The target is a bacterial DUF2283 domain-containing protein.

Target sequence: MKIEYDKEVDALYIRIQEKKVSQTKEVVEGINLDIDKDGKIIGLEIIGAAERYSLKDIFNISTENLVLEKTPSKP

Starting minibinder: EPEFLKEFRRILKFIEKELQNETNEDRLNFYKRIIQEIIDILDRESAIYLRRFPYDEELRKNFSDTKKMAKRLVRRINRKLEYADLDDQ

Co-folded model of the target and the binder:
């Protein structure tokens, strides 16, 4: 997952997939979803991101409740 | 605000709607060229207008907002171009 911020235009982009964008859908004013040909989300664009949110909090990333790959079948 | 700013915002809105489902590289690059020309004109005209009216904060905001709208669309076009050749394989 990649988080990109463009300070010139105050636009935050959160990318989940590295795929070609088939459609861009406006969810509400200033929030857009990029969608692939299969209907899955590629990324989220937030316009006016610094006006809406604290960028420091957005970039303070942690992961919780991760599912580990190999679960023992016989404990 | 100058009338050409309203016209530029109308053009940018039209391009924004066209981009919703546009995936053709030649058309994306054509729109990008139009938007870049608008940005160049905005830079030139804002320098002239804001020197003549240095304390008009509404005018300054109108130029800035129009340019931001244009730059956001260029970024959106660039994201559409990033992986265009991956689907051709």
């Amino acid at each position: 997952m990649k988080i990109e911020y463009d300070k010139e235009v105050d636009a935050l982009y959160i990318r989940i997939q590295e795929k070609k964008v088939s459609q861009t859908k406006e969810v509400v004013e200033g929030i857009n979803l990029d969608i692939d040909k299969d209907g899955k989300i590629i990324g989220l664009e937030i316009i006016g991101a610094a006006e809406r949110y604290s960028l420091k909090d957005i970039f303070n990333i942690s992961t919780e409740n991760l599912v580990l790959e190999k679960t023992p079948s016989k404990p | 605000e100058p009338e050409f700013l309203k016209e530029f915002r109308r053009i940018l809105k039209f391009i924004e709607k066209e981009l919703q489902n546009e995936t053709n590289e030649d058309r994306l690059n054509f729109y990008k060229r139009i938007i870049q020309e608008i940005i160049d004109i905005l830079d030139r005209e804002s320098a002239i207008y804001l020197r003549r009216f240095p304390y008009d904060e509404e005018l300054r905001k109108n130029f800035s907002d129009t340019k931001k709208m244009a730059k956001r669309l260029v970024r959106r076009i660039n994201r559409k171009l990033e992986y265009a050749d991956l689907d051709d394989q």

All structures and binding outcomes here are computed predictions, not measurements.

## Round 1: Arg75Phe + Arg79Met + Glu82Pro

The starting design is the first reference, meaning the best design so far. On its third helix, Arg75 forms a salt bridge with target Asp6, while Arg79 lies against target Tyr13 and pairs with Asp34 and Glu45. The binder's loop residue Glu82 pairs with target Arg15. Does Arg75Phe + Arg79Met + Glu82Pro enhance predicted binding?

Prediction: Yes, it enhances binding greatly, and this variant becomes the reference.

Phe75 rests on target Asp6, Ala11, Leu12 and Tyr13. Met79 touches target Glu4 and Tyr13 and makes a backbone hydrogen bond to Arg15, while Pro82 has no lasting contact. Binder Lys80 now pairs with target Asp34. Covering the target's strands with nonpolar side chains probably outweighs the lost salt bridges, though this round cannot divide the credit.

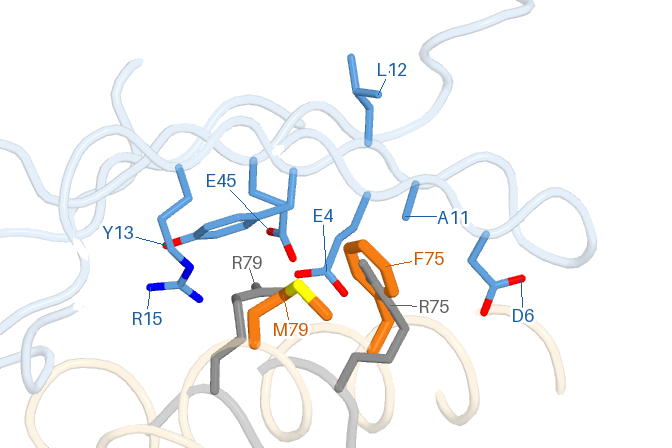
Arg75Phe and Arg79Met, with old side chains in gray, new ones in orange and target residues, including Asp6, Ala11 and Tyr13, in blue. Throughout, dashed lines are the polar contacts of just the one model drawn; only those that persist from model to model count as bonds in the text.

## Round 2: Phe75Leu

The binder's Phe75 ring covers target Asp6, Ala11, Leu12 and Tyr13. Can you tell whether Phe75Leu compromises modelled binding?

Prediction: Yes, binding is severely compromised, so Phe75 stays.

The variant cannot be placed reliably on the target. Leucine is also hydrophobic, which suggests that this patch needs the breadth of a flat ring as well.

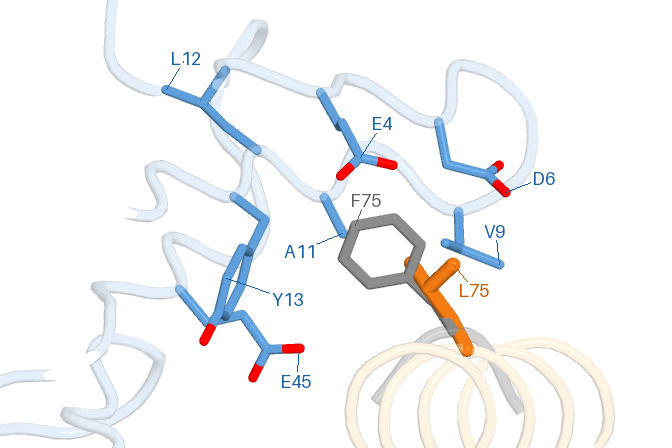
Phe75Leu beside target Asp6, Ala11, Leu12 and Tyr13.

## Round 3: Tyr83Lys

Tyr83, in the loop after the binder's third helix, leans on target Arg15, Glu18 and Lys19. How would you characterise the outcome of Tyr83Lys?

Prediction: Greatly impaired binding. The reference keeps Tyr83.

No dependable arrangement of the complex emerges. A ring can lie along the carbon stems of these charged target residues, whereas lysine probably offers less surface and brings positive charge near target Arg15.

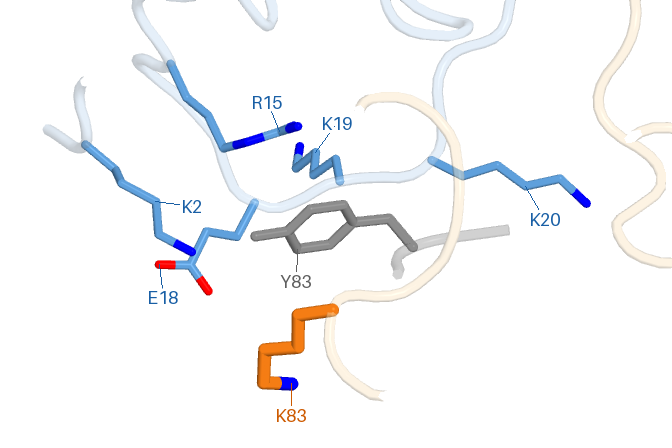
Tyr83Lys, overlaid on the earlier design's pose, with target Arg15, Glu18 and Lys19.

## Round 4: Arg72Ile

Arg72, on the binder's third helix, touches target Val9 and Ile47 and hydrogen-bonds to the Val9 backbone. Is the Arg72Ile variant expected to bind less well than the reference?

Prediction: No, it binds better and becomes the reference.

Ile72 gives up the hydrogen bond but still meets target Val9 and Ile47. A branched hydrocarbon probably suits these nonpolar neighbours better than a flexible, charged side chain does.

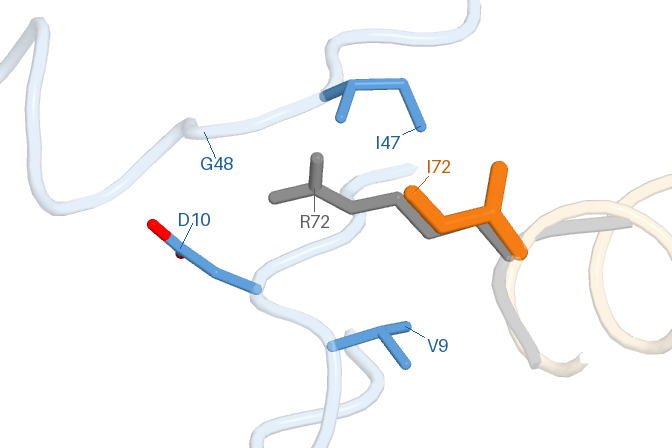
Arg72Ile with target Val9, Asp10, Ile47 and Gly48.

## Round 5: Asn21Ile + Arg76His + Tyr83Phe

Asn21, on the binder's first helix, grazes target Ser22 and Gln23. Arg76, on its third, forms a salt bridge with target Glu45, and Tyr83 rests on target Arg15, Glu18 and Lys19. Does Asn21Ile + Arg76His + Tyr83Phe enhance predicted binding?

Prediction: No, it reduces binding sharply. None of these mutations is kept.

The binder's placement becomes uncertain. Histidine is shorter than arginine and mostly neutral, so a lost salt bridge is plausible, but the missing tyrosine hydroxyl or the new isoleucine could also matter.

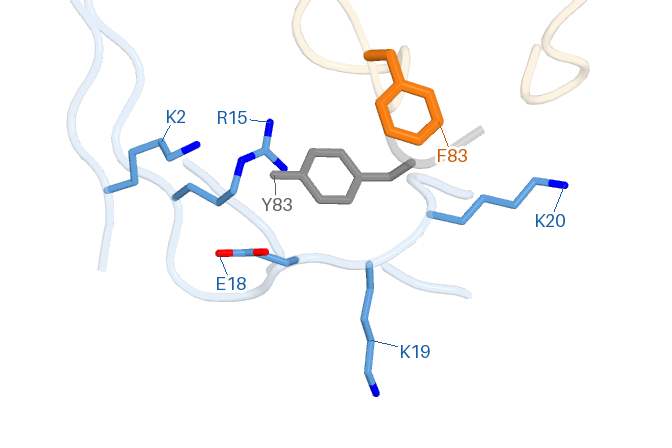
Tyr83Phe, overlaid on the earlier design's pose, with target Arg15, Glu18 and Lys19.

## Round 6: Ala84Glu

The binder's loop residue Ala84 makes a backbone hydrogen bond to target Lys20. Would you expect Ala84Glu to compromise binding?

Prediction: Yes, binding is badly compromised, and Ala84 remains.

Glu84 finds no stable partner, and binder Tyr83 loses touch with target Arg15 and Lys19, although binder Thr23 gains a backbone hydrogen bond to target Lys20. The larger, charged side chain may unsettle the loop that positions Tyr83.

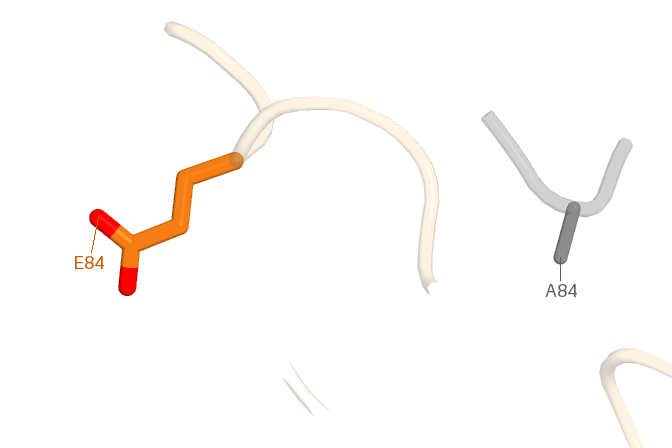
Ala84Glu, with the old binder overlaid on the new pose and no target residue near enough to draw.

## Round 7: Phe75Arg

Binder Phe75 sits on target Asp6, Ala11, Leu12 and Tyr13. What is the outcome of Phe75Arg, which restores the starting residue?

Prediction: Severely impaired binding. Phe75 is retained.

The model gives no trustworthy bound arrangement. This reversal isolates one mutation from round 1, and suggests that the ring's packing is worth much more than a possible salt bridge to target Asp6.

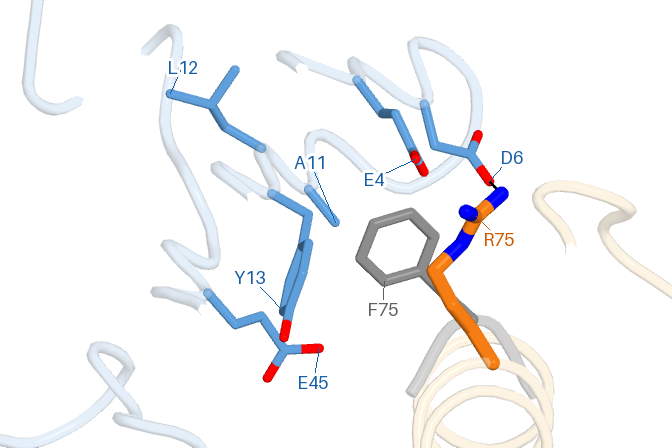
Phe75Arg near target Asp6, Ala11, Leu12 and Tyr13.

## Round 8: Tyr83Lys with Ile72 present

The reference now carries Ile72, and its Tyr83 still contacts target Arg15, Glu18 and Lys19. Is the Tyr83Lys variant expected to bind less well than this reference?

Prediction: Yes, far less well, so Tyr83 stays.

This time the complex can be modelled. Lys83 lies near the like charges of target Lys2 and Arg15, and binder Ala84 loses its hydrogen bond to target Lys20. Repulsion and the loss of the ring probably both contribute.

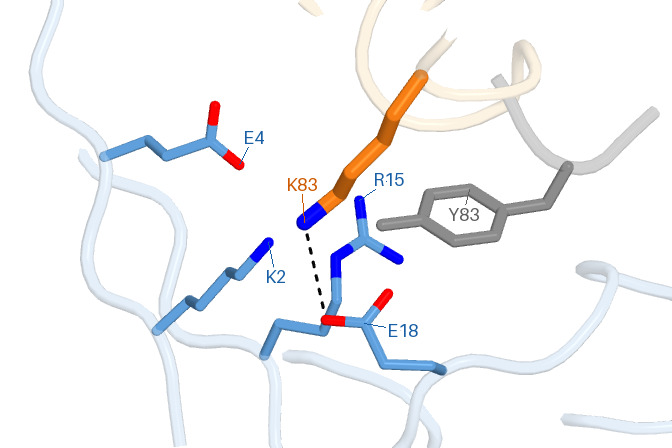
Tyr83Lys, with the old binder overlaid on the new pose, near target Lys2, Glu4, Arg15 and Glu18.

## Round 9: Leu86Asp

Leu86, in the binder's tail, lies against target Lys19. Does Leu86Asp enhance predicted binding?

Prediction: No, it reduces binding, and Leu86 is kept.

Despite its opposite charge, Asp86 makes no lasting contact with that lysine, and binder Ala84 lets go of target Lys20. Leucine probably uses the lysine's hydrocarbon stem, which a short, water-loving aspartate covers poorly.

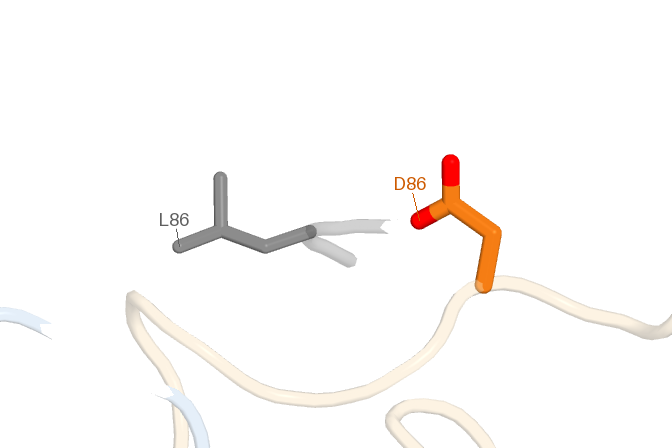
Leu86Asp, with the old binder overlaid on the new pose and no target residue within drawing range.

## Round 10: Arg76Met

Binder Arg76 both touches target Glu45 and forms a salt bridge with it. Can you tell whether Arg76Met compromises modelled binding?

Prediction: Yes, binding is heavily compromised. The reference keeps Arg76.

The variant finds no convincing position on the target. Methionine has much of arginine's length but no charge, so the salt bridge is the likely missing ingredient.

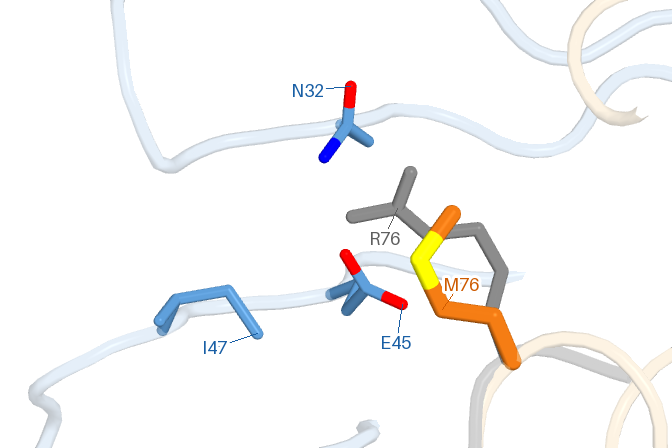
Arg76Met, overlaid on the earlier design's pose, with target Asn32, Glu45 and Ile47.

## Round 11: Met79Arg

Binder Met79 rests on target Glu4 and Tyr13, with a backbone hydrogen bond to Arg15. How would you characterise the outcome of Met79Arg?

Prediction: Impaired binding, so Met79 stays.

Arg79 keeps the contacts with target Tyr13 and Arg15, but leaves Glu4 and pairs with Asp34 and Glu45. Binder Tyr83 gains a hydrogen bond to target Glu18, while binder Lys80 loses its salt bridge to target Asp34. Arginine may be competing for acids that its neighbours already serve, whereas methionine adds packing of its own.

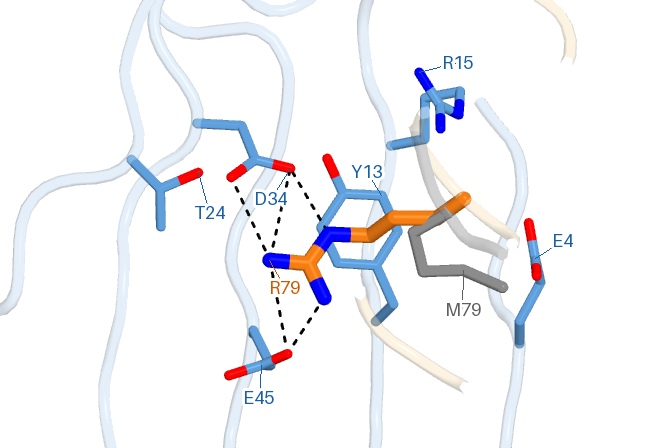
Met79Arg among target Glu4, Tyr13, Arg15, Asp34 and Glu45.

## Round 12: Phe30Tyr

Phe30, on the binder's second helix, has no persistent contact with the target. Is the Phe30Tyr variant expected to bind less well than the reference?

Prediction: No, it binds better and takes over as the reference.

Tyr30 has no persistent target contact either, so the contacts do not explain the gain. An indirect effect on the binder's fold is possible.

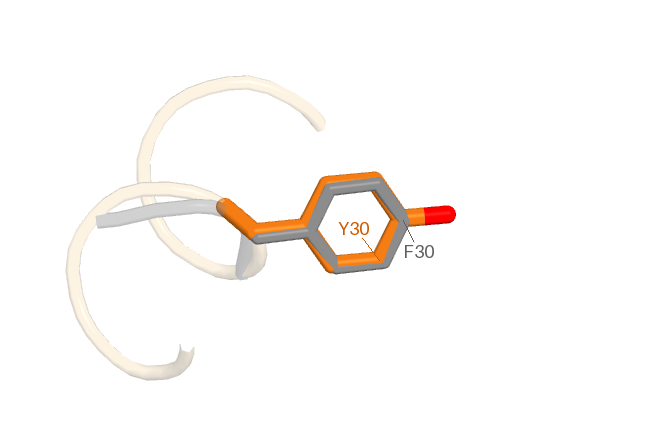
Phe30Tyr, with no target residue close enough to show.

## Round 13: Arg76Glu

Binder Arg76 pairs with target Glu45. Does the charge reversal Arg76Glu enhance predicted binding?

Prediction: No, it reduces binding, and Arg76 remains.

Glu76 still touches target Glu45, putting negative charges side by side. Together with the methionine result, this points to a preference for positive charge here. The contacts do not explain why the setback is milder with glutamate.

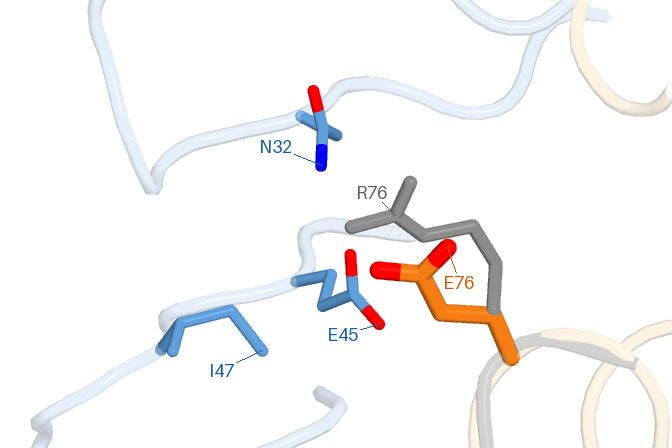
Arg76Glu beside target Asn32, Glu45 and Ile47.

## Round 14: Phe75Arg + Met79Arg + Leu86Ala

Binder Phe75 and Met79 cover the strand surface around target Tyr13, and binder Leu86 touches target Lys19. Would you expect Phe75Arg + Met79Arg + Leu86Ala to compromise binding?

Prediction: Yes, binding is greatly compromised. The reference stands.

The binder shifts on the target. Arg75 pairs with target Asp6, and Arg79 with target Asp34 and Glu45, but Ala86 holds no contact. Binder Lys80 loses its salt bridge, and binder Tyr83 slips off target Arg15 and Lys19. Each arginine is unfavorable alone in rounds 7 and 11, so both probably contribute; the share of Ala86 is unknown.

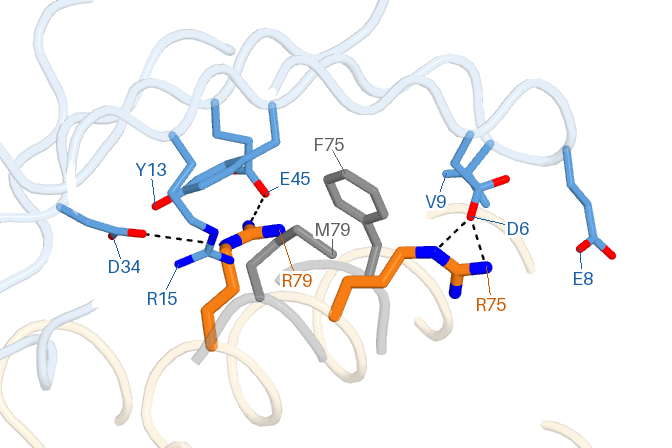
Phe75Arg and Met79Arg with target Asp6, Tyr13, Asp34 and Glu45.

## Round 15: Lys80Gln

Lys80, on the binder's third helix, lies against target Val21, hydrogen-bonds to Thr24 and forms a salt bridge with Asp34. What is the outcome of Lys80Gln?

Prediction: Impaired binding. Lys80 is kept.

Gln80 retains only the contact with target Val21. Shorter and neutral, it probably lacks the reach and charge to engage the polar partners.

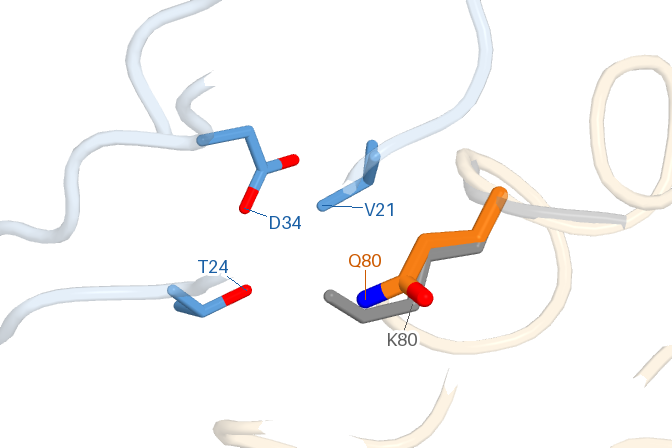
Lys80Gln with target Val21, Thr24 and Asp34.

## Round 16: Asp87Asn

Asp87, in the binder's tail, only brushes target Lys20. Is the Asp87Asn variant expected to bind less well than the reference?

Prediction: No, about as well. The reference is unchanged and keeps Asp87.

Asn87 has no regular partner on the target, and the charge at this marginal position seems to contribute little.

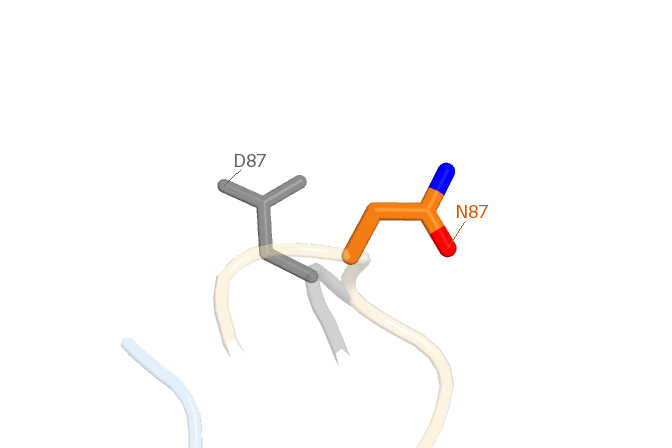
Asp87Asn, with no target residue near enough to appear.

## What the predictions favor

The best design overall comes from round 12. It carries Phe30Tyr + Arg72Ile + Arg75Phe + Arg79Met + Glu82Pro, has a confidently modelled interface, and is predicted to bind far better than the starting design.

Final sequence: EPEFLKEFRRILKFIEKELQNETNEDRLNYYKRIIQEIIDILDRESAIYLRRFPYDEELRKNFSDTKKMAKILVFRINMKLPYADLDDQ

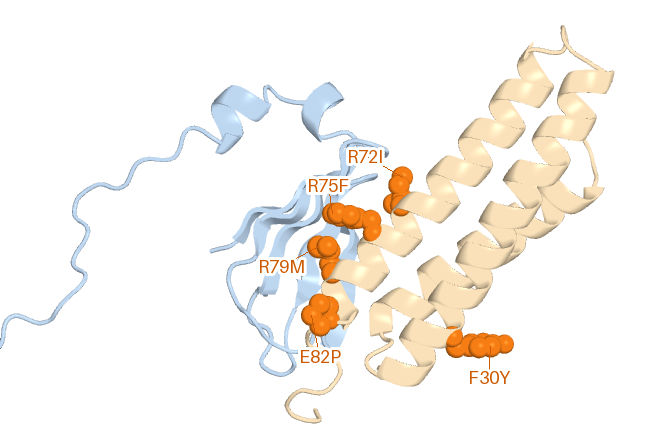
The whole final complex, with the target in pale blue, the binder in pale orange and side chains that differ from the start as orange spheres.

The predictions favor a third helix that combines nonpolar packing with selected charges. On the binder, that means an aromatic ring at 75 over target Ala11 and Tyr13, isoleucine at 72 against target Val9 and Ile47, and methionine at 79 against target Glu4 and Tyr13. Positive side chains are favored at 76 and 80, facing target Glu45 and Asp34 respectively.

In the binder's following loop, the models prefer Tyr83 and Leu86 lying along the target's long charged side chains, with a small alanine at 84. Binder Tyr30 helps for unclear reasons, Pro82 is never tested alone, and position 87 tolerates asparagine.

The predictions argue against leucine or arginine at binder position 75, arginine at 79, lysine at 83, acids at 84 or 86, and removing the positive charge at 76 or 80. Although this target's surface is rich in charge, it is predicted to reward packing at 72, 75 and 79, with salt bridges alongside at 76 and 80.